The target is a TlpA family protein disulfide reductase from Ramlibacter. Its site combines a hydrophobic patch of helix and strand residues with a loop carrying an aspartate and two glycines.

Target sequence: MTELSGQAATLPALSTQARIVNLWALWCAPCRAELPALERLGMALAGRGVQVSAIALADDVFPVREYLAERAARLRAAVLGPRQPVVRQLGLDALPQTFVVARDGGVLACWVGARDWDAAPVRAELDRVLKDA

Starting nanobody: QVQLVESGGGLVQPGRSLRLSCAASGYTSSPLYMAWYRQAPGKQRELVASISVFVGTIYADSVKGRFTISRDNGKNTVYLQMNSLKPEDTAVYYCNVERDTYWGQGTQVTVSS

Structure prediction before any mutation:
């Protein structure tokens, strides 16, 4: 996995804190549509010890970096090769998928499909899930 | 029917090693989270170690440097290598798959001279 800076990274090395992990791709229109709201969610949660990260399925970091610089410049992001074994393990038969991950690495919730991350019901559901983190 | 089968527990002297295994049967997907918990008599169940695709390995402070969690690629099996065992490690050890969803029946580890 490669961060947008070009630094190599692995999912295990990125954080020990609770996090929201979004899996997406440049070719995925519903993924692209939700990114600005996902960026706003990340900013809203930053002071609460919750990291929001968008992981693009791609072979090359540069097109992803260029796209996000224009559309969601403050969104924490990285690139994951689509043929990496972990992609199959995650069960990504549809995109986008969003995981809420506890500090111990356990999955608290998973959403398939785009969401309005600004919507009060969505934020309230996230708050309930994160309380168990 | 998902079943988790722990093995490898036993009675050992302080300073010795044990390796616990937990195999999931009836489980068809590759779990994202697998963990070992333990419960000593009169105490609450506590996390010993976890392995997750999202955060890697997490260890309780009391076992860091002595215990190693690992999993078999291509199998739904998680291991706990327990080195330099101490009497305070005495407990029933439980396998957990999919955070709090599936639990094994436990395997006893006893460390005494």
């Amino acid at each position: 996995m490669t961060e947008l800076s070009g630094q190599a990274a692995t999912l295990p090395a990125l954080s020990t804190q609770a996090r929201i992990v979004n899996l997406w791709a440049l070719w995925c229109a519903p993924c692209r549509a939700e990114l600005p709201a996902l960026e706003r969610l990340g900013m809203a949660l930053a002071g609460r010890g919750v990291q929001v990260s968008a992981i693009a399925l791609a072979d090359d970091v540069f097109p992803v970096r260029e796209y996000l610089a224009e559309r969601a410049a403050r969104l924490r992001a990285a690139v994951l090769g689509p043929r990496q074994p972990v992609v199959r393990q995650l069960g990504l038969d549809a995109l986008p998928q969003t995981f809420v991950v506890a500090r111990d690495g356990g999955v608290l919730a998973c959403w398939v499909g785009a969401r309005d991350w600004d919507a009060a019901p969505v934020r309230a559901e996230l708050d309930r899930v994160l309380k168990d983190a | 029917q998902v079943q988790l089968v722990e093995s490898g527990g036993g009675l050992v002297q302080p300073g010795r090693s044990l390796r616990l295994s937990c195999a999931a049967s009836g489980y068809t997907s590759s779990p994202l989270y697998m963990a070992w918990y333990r419960q000593a008599p009169g105490k609450q169940r506590e996390l010993v170690a976890s392995i997750s695709v999202f955060v890697g390995t997490i260890y309780a402070d009391s076992v860091k440097g002595r215990f190693t969690i690992s999993r078999d690629n291509g199998k739904n099996t998680v291991y706990l290598q327990m080195n330099s065992l101490k009497p305070e490690d005495t407990a029933v050890y439980y396998c957990n798959v999919e955070r709090d969803t599936y639990w094994g029946q436990g395997t006893q580890v006893t460390v005494s001279s």

All structures and outcomes here come from computation, not experiment. Numbering runs sequentially along each chain. Mutations are always in the nanobody, and each design builds on the best so far, the incumbent.

Do Ser50 to Thr, Ser52 to Ala and Phe54 to Tyr raise, lower or preserve binding? They sharply lower predicted binding. In the incumbent's CDR2, the serines hydrogen-bond to the backbone of target Asp104 and Gly105, while Phe54 sits in the hydrophobic patch. No reliable pose emerges, perhaps because a bonding hydroxyl is lost or a new one is buried.

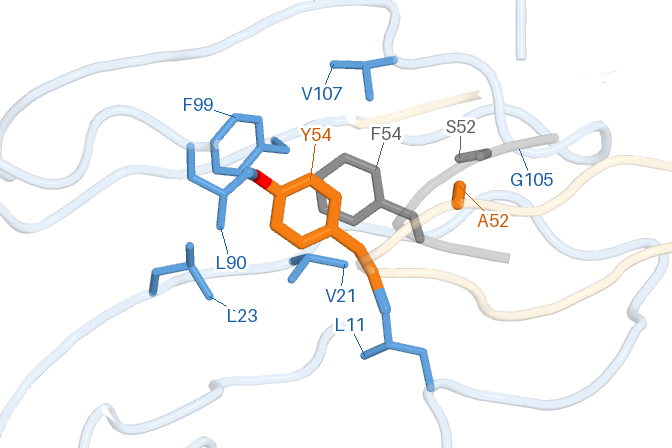
Phe54 to Tyr and Ser52 to Ala (old gray, new orange), with target residues including Phe99 and Gly105 in blue. The close-ups each come from a single predicted structure, whose polar contacts are dashed; a bond that most other predictions lack is treated as absent in the text.

Would Ser30 to Ile, Tyr33 to Arg and Phe54 to Tyr compromise the binder's hold? Yes, severely, the prediction suggests. In CDR1, Ser30 hydrogen-bonds to target Gln89 and Tyr33 to target Asp104. This design replaces both hydroxyl-bearing side chains and cannot be placed confidently, leaving each mutation's share unclear.

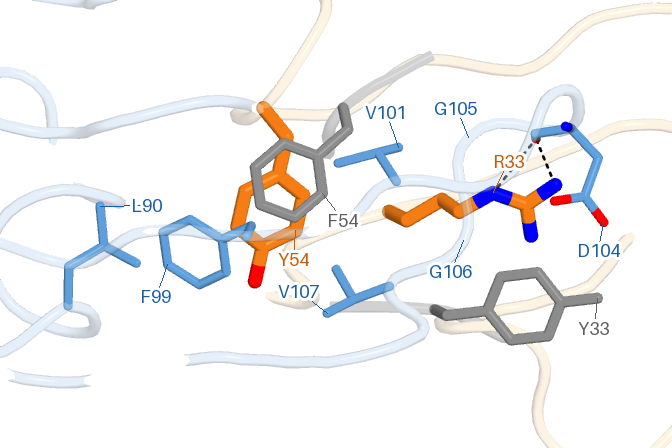
Phe54 to Tyr and Tyr33 to Arg, with target Leu90, Phe99 and Asp104.

Does Gly56 to Tyr impair binding? Yes, modelled binding is greatly impaired. This CDR2 glycine has no lasting target contact, yet with tyrosine the pose becomes uncertain. The loop may need glycine's flexibility or lack room for a ring.

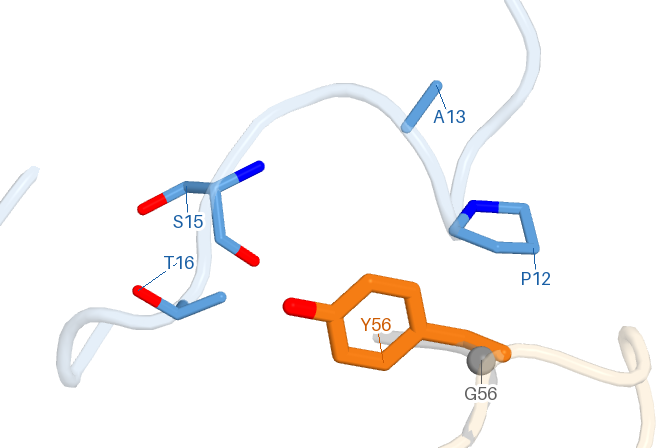
Gly56 to Tyr on the incumbent's pose, near target Pro12, Ala13, Ser15 and Thr16.

What does Arg99 to Tyr do to affinity? It lowers predicted affinity. Arg99, in CDR3, forms a salt bridge with target Asp104 and rests against target Ala102, Gly106 and Leu108. With tyrosine the binder sits differently, and the new residue meets target Met1, Leu80, Gln84 and Val86. The charge probably helps fix the original orientation.

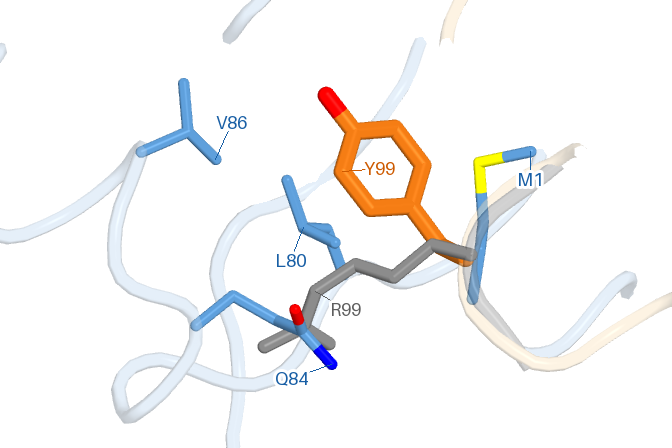
Arg99 to Tyr, overlaid in the variant's pose, with target Met1, Leu80, Gln84 and Val86.

Do Ser30 to Thr, Ser50 to Ala and Arg99 to Lys raise, lower or preserve binding? They raise predicted binding, and all three pass into the new incumbent. Lys99 keeps arginine's salt bridge and packing. Thr30 still touches target Gln89 and Ala50 only grazes target Asp104, each without the former hydrogen bond. These contacts do not explain the gain, and no single mutation can claim it.

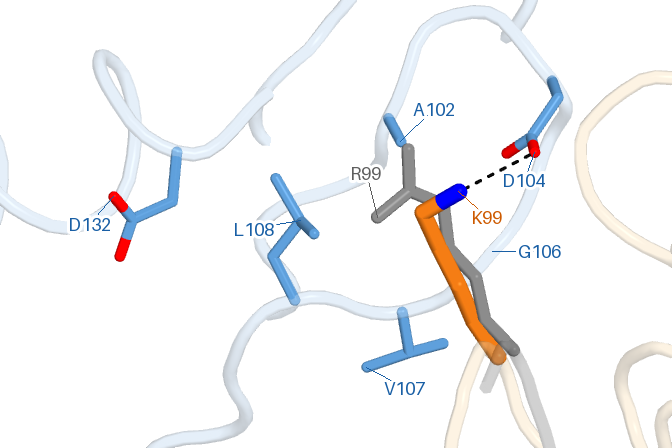
Arg99 to Lys, with target Ala102, Asp104, Gly106 and Leu108.

Would Tyr33 to Pro, Val53 to Glu and Phe54 to Arg compromise the hold? Yes, the expected hold is far weaker. Val53 lies against target Val86 and Gln89, and Phe54 among target Val21, Leu90, Phe99, Val101 and Val107. Charges probably suit this largely nonpolar surface poorly, and proline cannot supply Tyr33's hydrogen bond. No convincing pose remains.

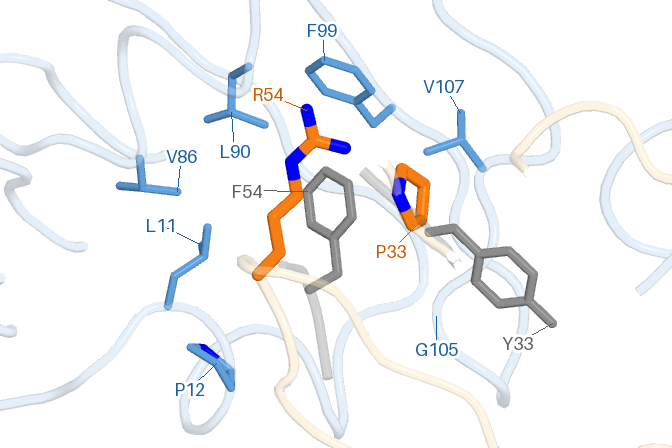
Phe54 to Arg and Tyr33 to Pro on the incumbent's pose, with target Leu90, Phe99 and Gly105.

Do Pro31 to Tyr, Leu32 to Gln and Ile58 to Trp impair binding? Yes, computed binding falls steeply. Pro31 has a backbone hydrogen bond to target Gln89, Leu32 touches target Gln89 and Leu90, and Ile58 meets target Asp104. The new arrangement is unresolved; altered loop shape, polarity or bulk could each be responsible.

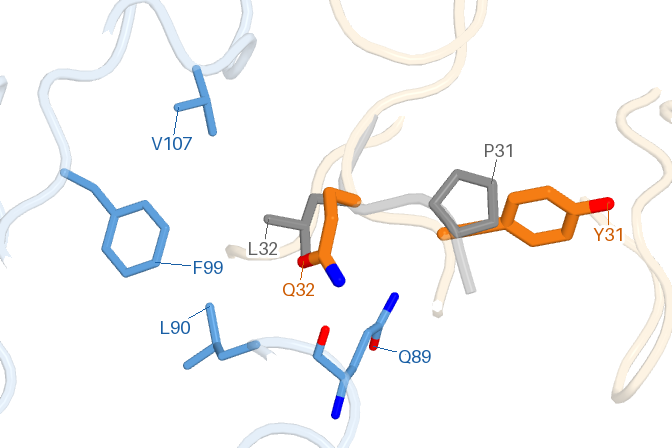
Leu32 to Gln and Pro31 to Tyr on the incumbent's pose, with target Gln89 and Leu90.

What do Tyr33 to Ser, Ala50 to Asn and Lys99 to His do to affinity? They greatly lower predicted affinity. All three positions border target Asp104, and the design finds no dependable pose. Serine may be too short to reach the carboxylate, while mostly neutral histidine is a doubtful substitute for lysine.

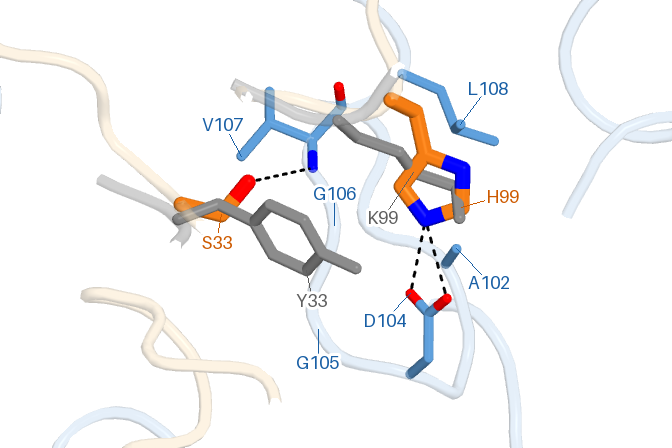
Lys99 to His and Tyr33 to Ser, with target Asp104, Gly105 and Gly106.

Does Tyr33 to Phe raise, lower or preserve binding? It lowers modelled binding by a wide margin. The ring still lies across target Asp104, Gly105 and Gly106, but the hydrogen bond to Asp104 disappears. Since only the hydroxyl is removed, that bond appears to supply something ring packing alone cannot.

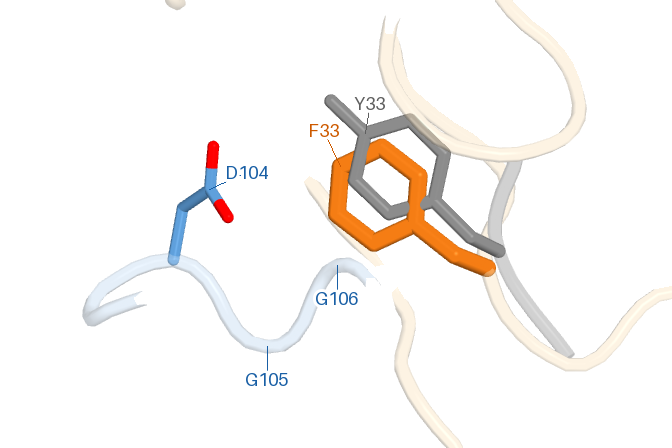
Tyr33 to Phe, with target Asp104, Gly105 and Gly106.

Would Val55 to Lys compromise the hold? Yes, it is predicted to loosen greatly. Val55, in CDR2, rests on target Gly105, whereas lysine finds no consistent partner and the binder changes pose. A compact nonpolar side chain probably fits this glycine's exposed backbone better than a long charged one.

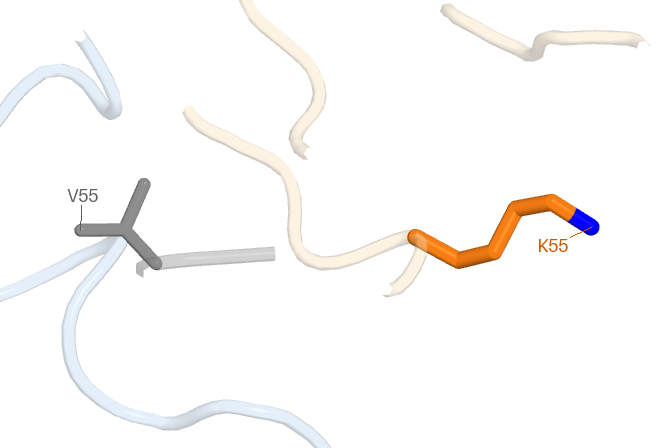
Val55 to Lys, overlaid in the variant's pose, with no target residue near enough to draw.

Does Ala50 to Pro impair binding? No, it improves predicted binding, and Pro50 joins the incumbent. Where alanine only brushes target Asp104, proline packs against it, and binder Val55 now reaches that aspartate too. The ring plausibly fills a small gap and may also steady CDR2.

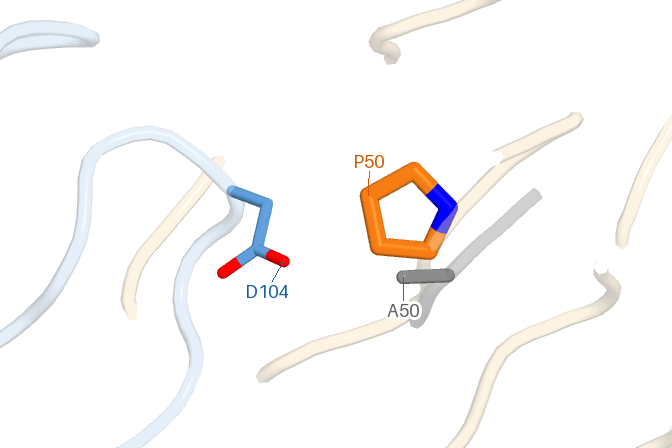
Ala50 to Pro, with target Asp104.

What do Tyr33 to Trp, Ser52 to Gly and Phe54 to Asn do to affinity? Computed affinity drops heavily. The hydroxyls that bond to target Asp104 and Gly105 are gone, and a small amide replaces the ring in the hydrophobic patch. Any of these losses might explain why no trustworthy pose appears.

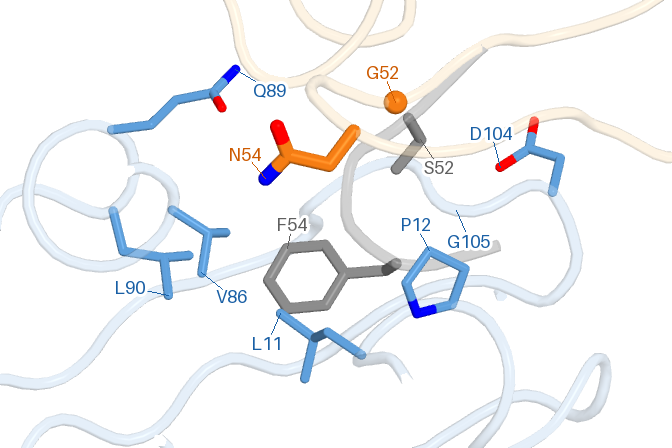
Phe54 to Asn and Ser52 to Gly on the incumbent's pose, with target Leu11, Leu90 and Gly105.

Do Tyr33 to Trp, Met34 to Ala and Lys99 to Arg raise, lower or preserve binding? They lower predicted binding drastically. Trp33 hydrogen-bonds to the backbone of target Asp104 but loses tyrosine's packing against that residue. Arg99 keeps only the salt bridge, though it packs well in the starting design, so its altered neighbours may be at fault. Position 34 has no steady target contact either way, but could support the fold.

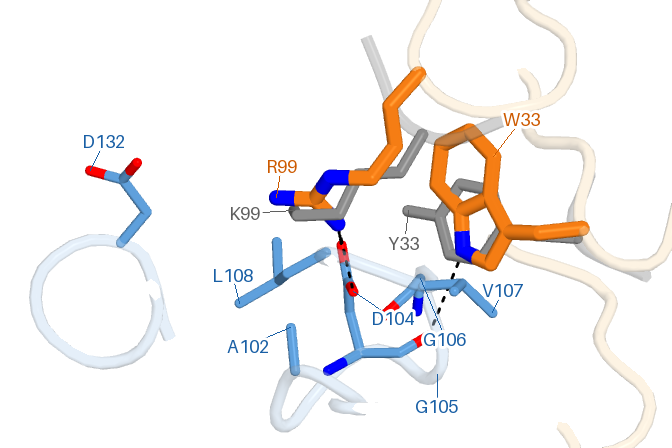
Lys99 to Arg and Tyr33 to Trp, with target Asp104, Gly106 and Leu108.

Would Val53 to Leu compromise the hold? Yes, a much weaker hold is expected. Valine fits against helix residues Val86 and Gln89 of the target, while leucine leaves the placement uncertain. Both are hydrophobic, so size or branching is the likely problem.

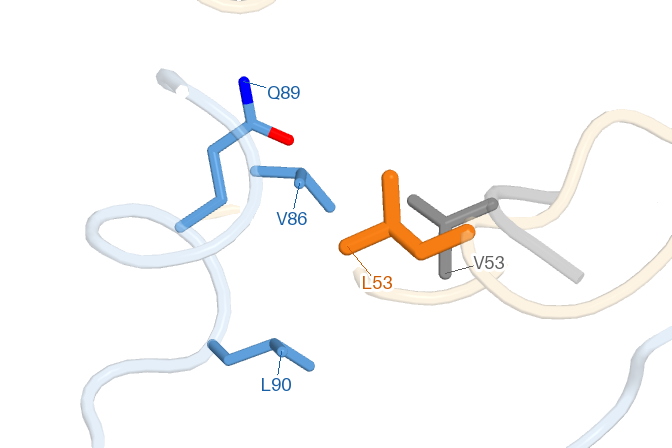
Val53 to Leu, with target Val86, Gln89 and Leu90.

Does Leu32 to Met impair binding? Yes, predicted binding is impaired. Methionine keeps leucine's contacts with target Gln89 and Leu90 and extends to target Phe99 and Val107. The added contacts do not explain the loss, though ordering a more flexible side chain may carry a cost.

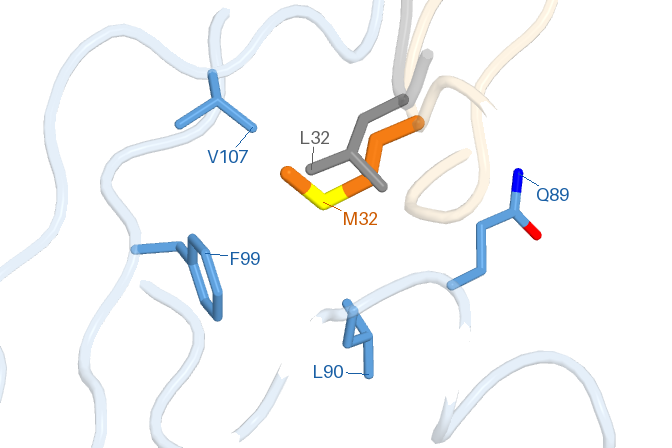
Leu32 to Met, with target Gln89, Leu90, Phe99 and Val107.

What does Lys99 to Ile do to affinity? It sharply lowers modelled affinity. Isoleucine cannot make lysine's salt bridge to target Asp104, and no clear pose is found. As with tyrosine here, losing the positive charge is the probable cause.

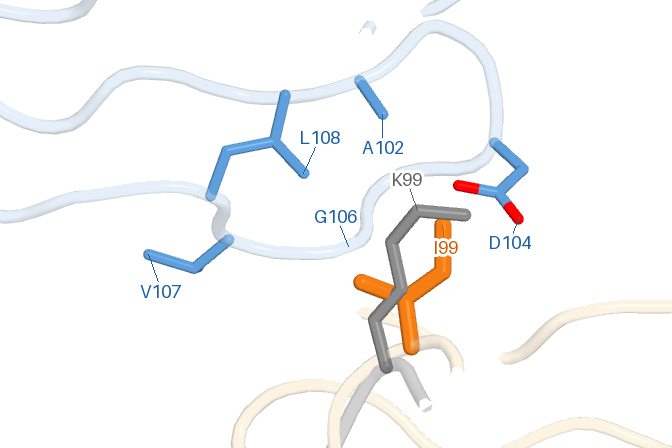
Lys99 to Ile, with target Ala102, Asp104 and Leu108.

Do Leu32 to Met, Ser52 to Phe and Val53 to Ala raise, lower or preserve binding? They greatly lower predicted binding, leaving the pose in doubt. Met32 is already unfavorable alone. Phenylalanine cannot make Ser52's hydrogen bond to target Gly105 and may crowd that loop, while alanine offers target Val86 less surface.

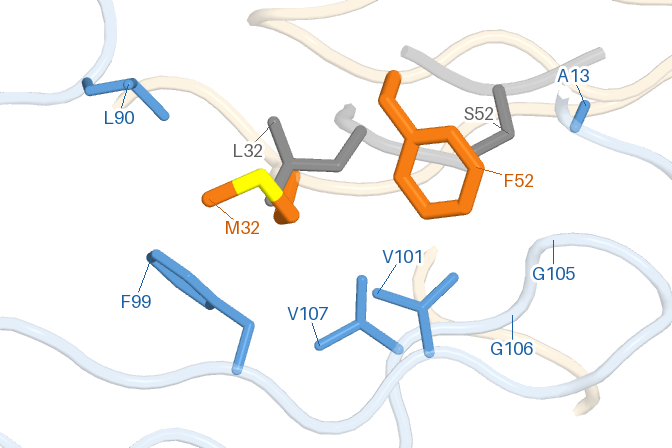
Ser52 to Phe and Leu32 to Met, with target Leu90, Phe99 and Gly105.

The best design overall carries Ser30 to Thr, Ser50 to Pro and Arg99 to Lys. It is predicted to bind far better than the start, with moderate confidence in the modelled interface.

Final sequence: QVQLVESGGGLVQPGRSLRLSCAASGYTSTPLYMAWYRQAPGKQRELVAPISVFVGTIYADSVKGRFTISRDNGKNTVYLQMNSLKPEDTAVYYCNVEKDTYWGQGTQVTVSS

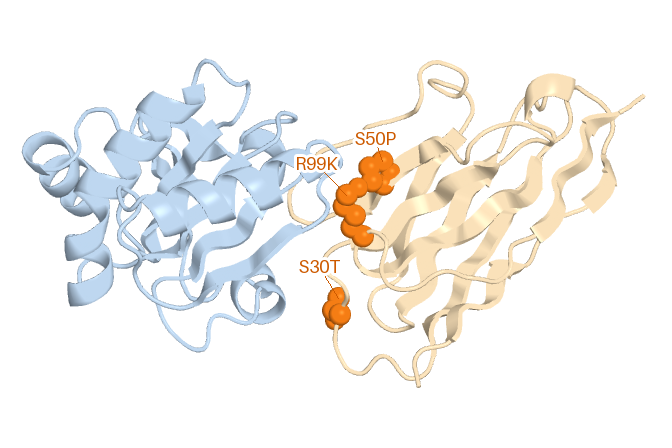
The final complex, with the target pale blue, the binder pale orange and side chains changed from the start as orange spheres.

The predictions favor a binder that surrounds target Asp104 with a tyrosine hydroxyl at position 33, a positive charge at 99 and a compact proline at 50. Beside target Gly105, they favor keeping the small hydrogen-bonding Ser52 and nonpolar Val55. On the hydrophobic patch they favor binder Leu32, Val53 and Phe54, although positions 52 and 54 are only ever changed alongside others. They argue against neutral residues at 99, lysine at 55, bulk at Gly56, and longer side chains at 32 or 53, even hydrophobic ones.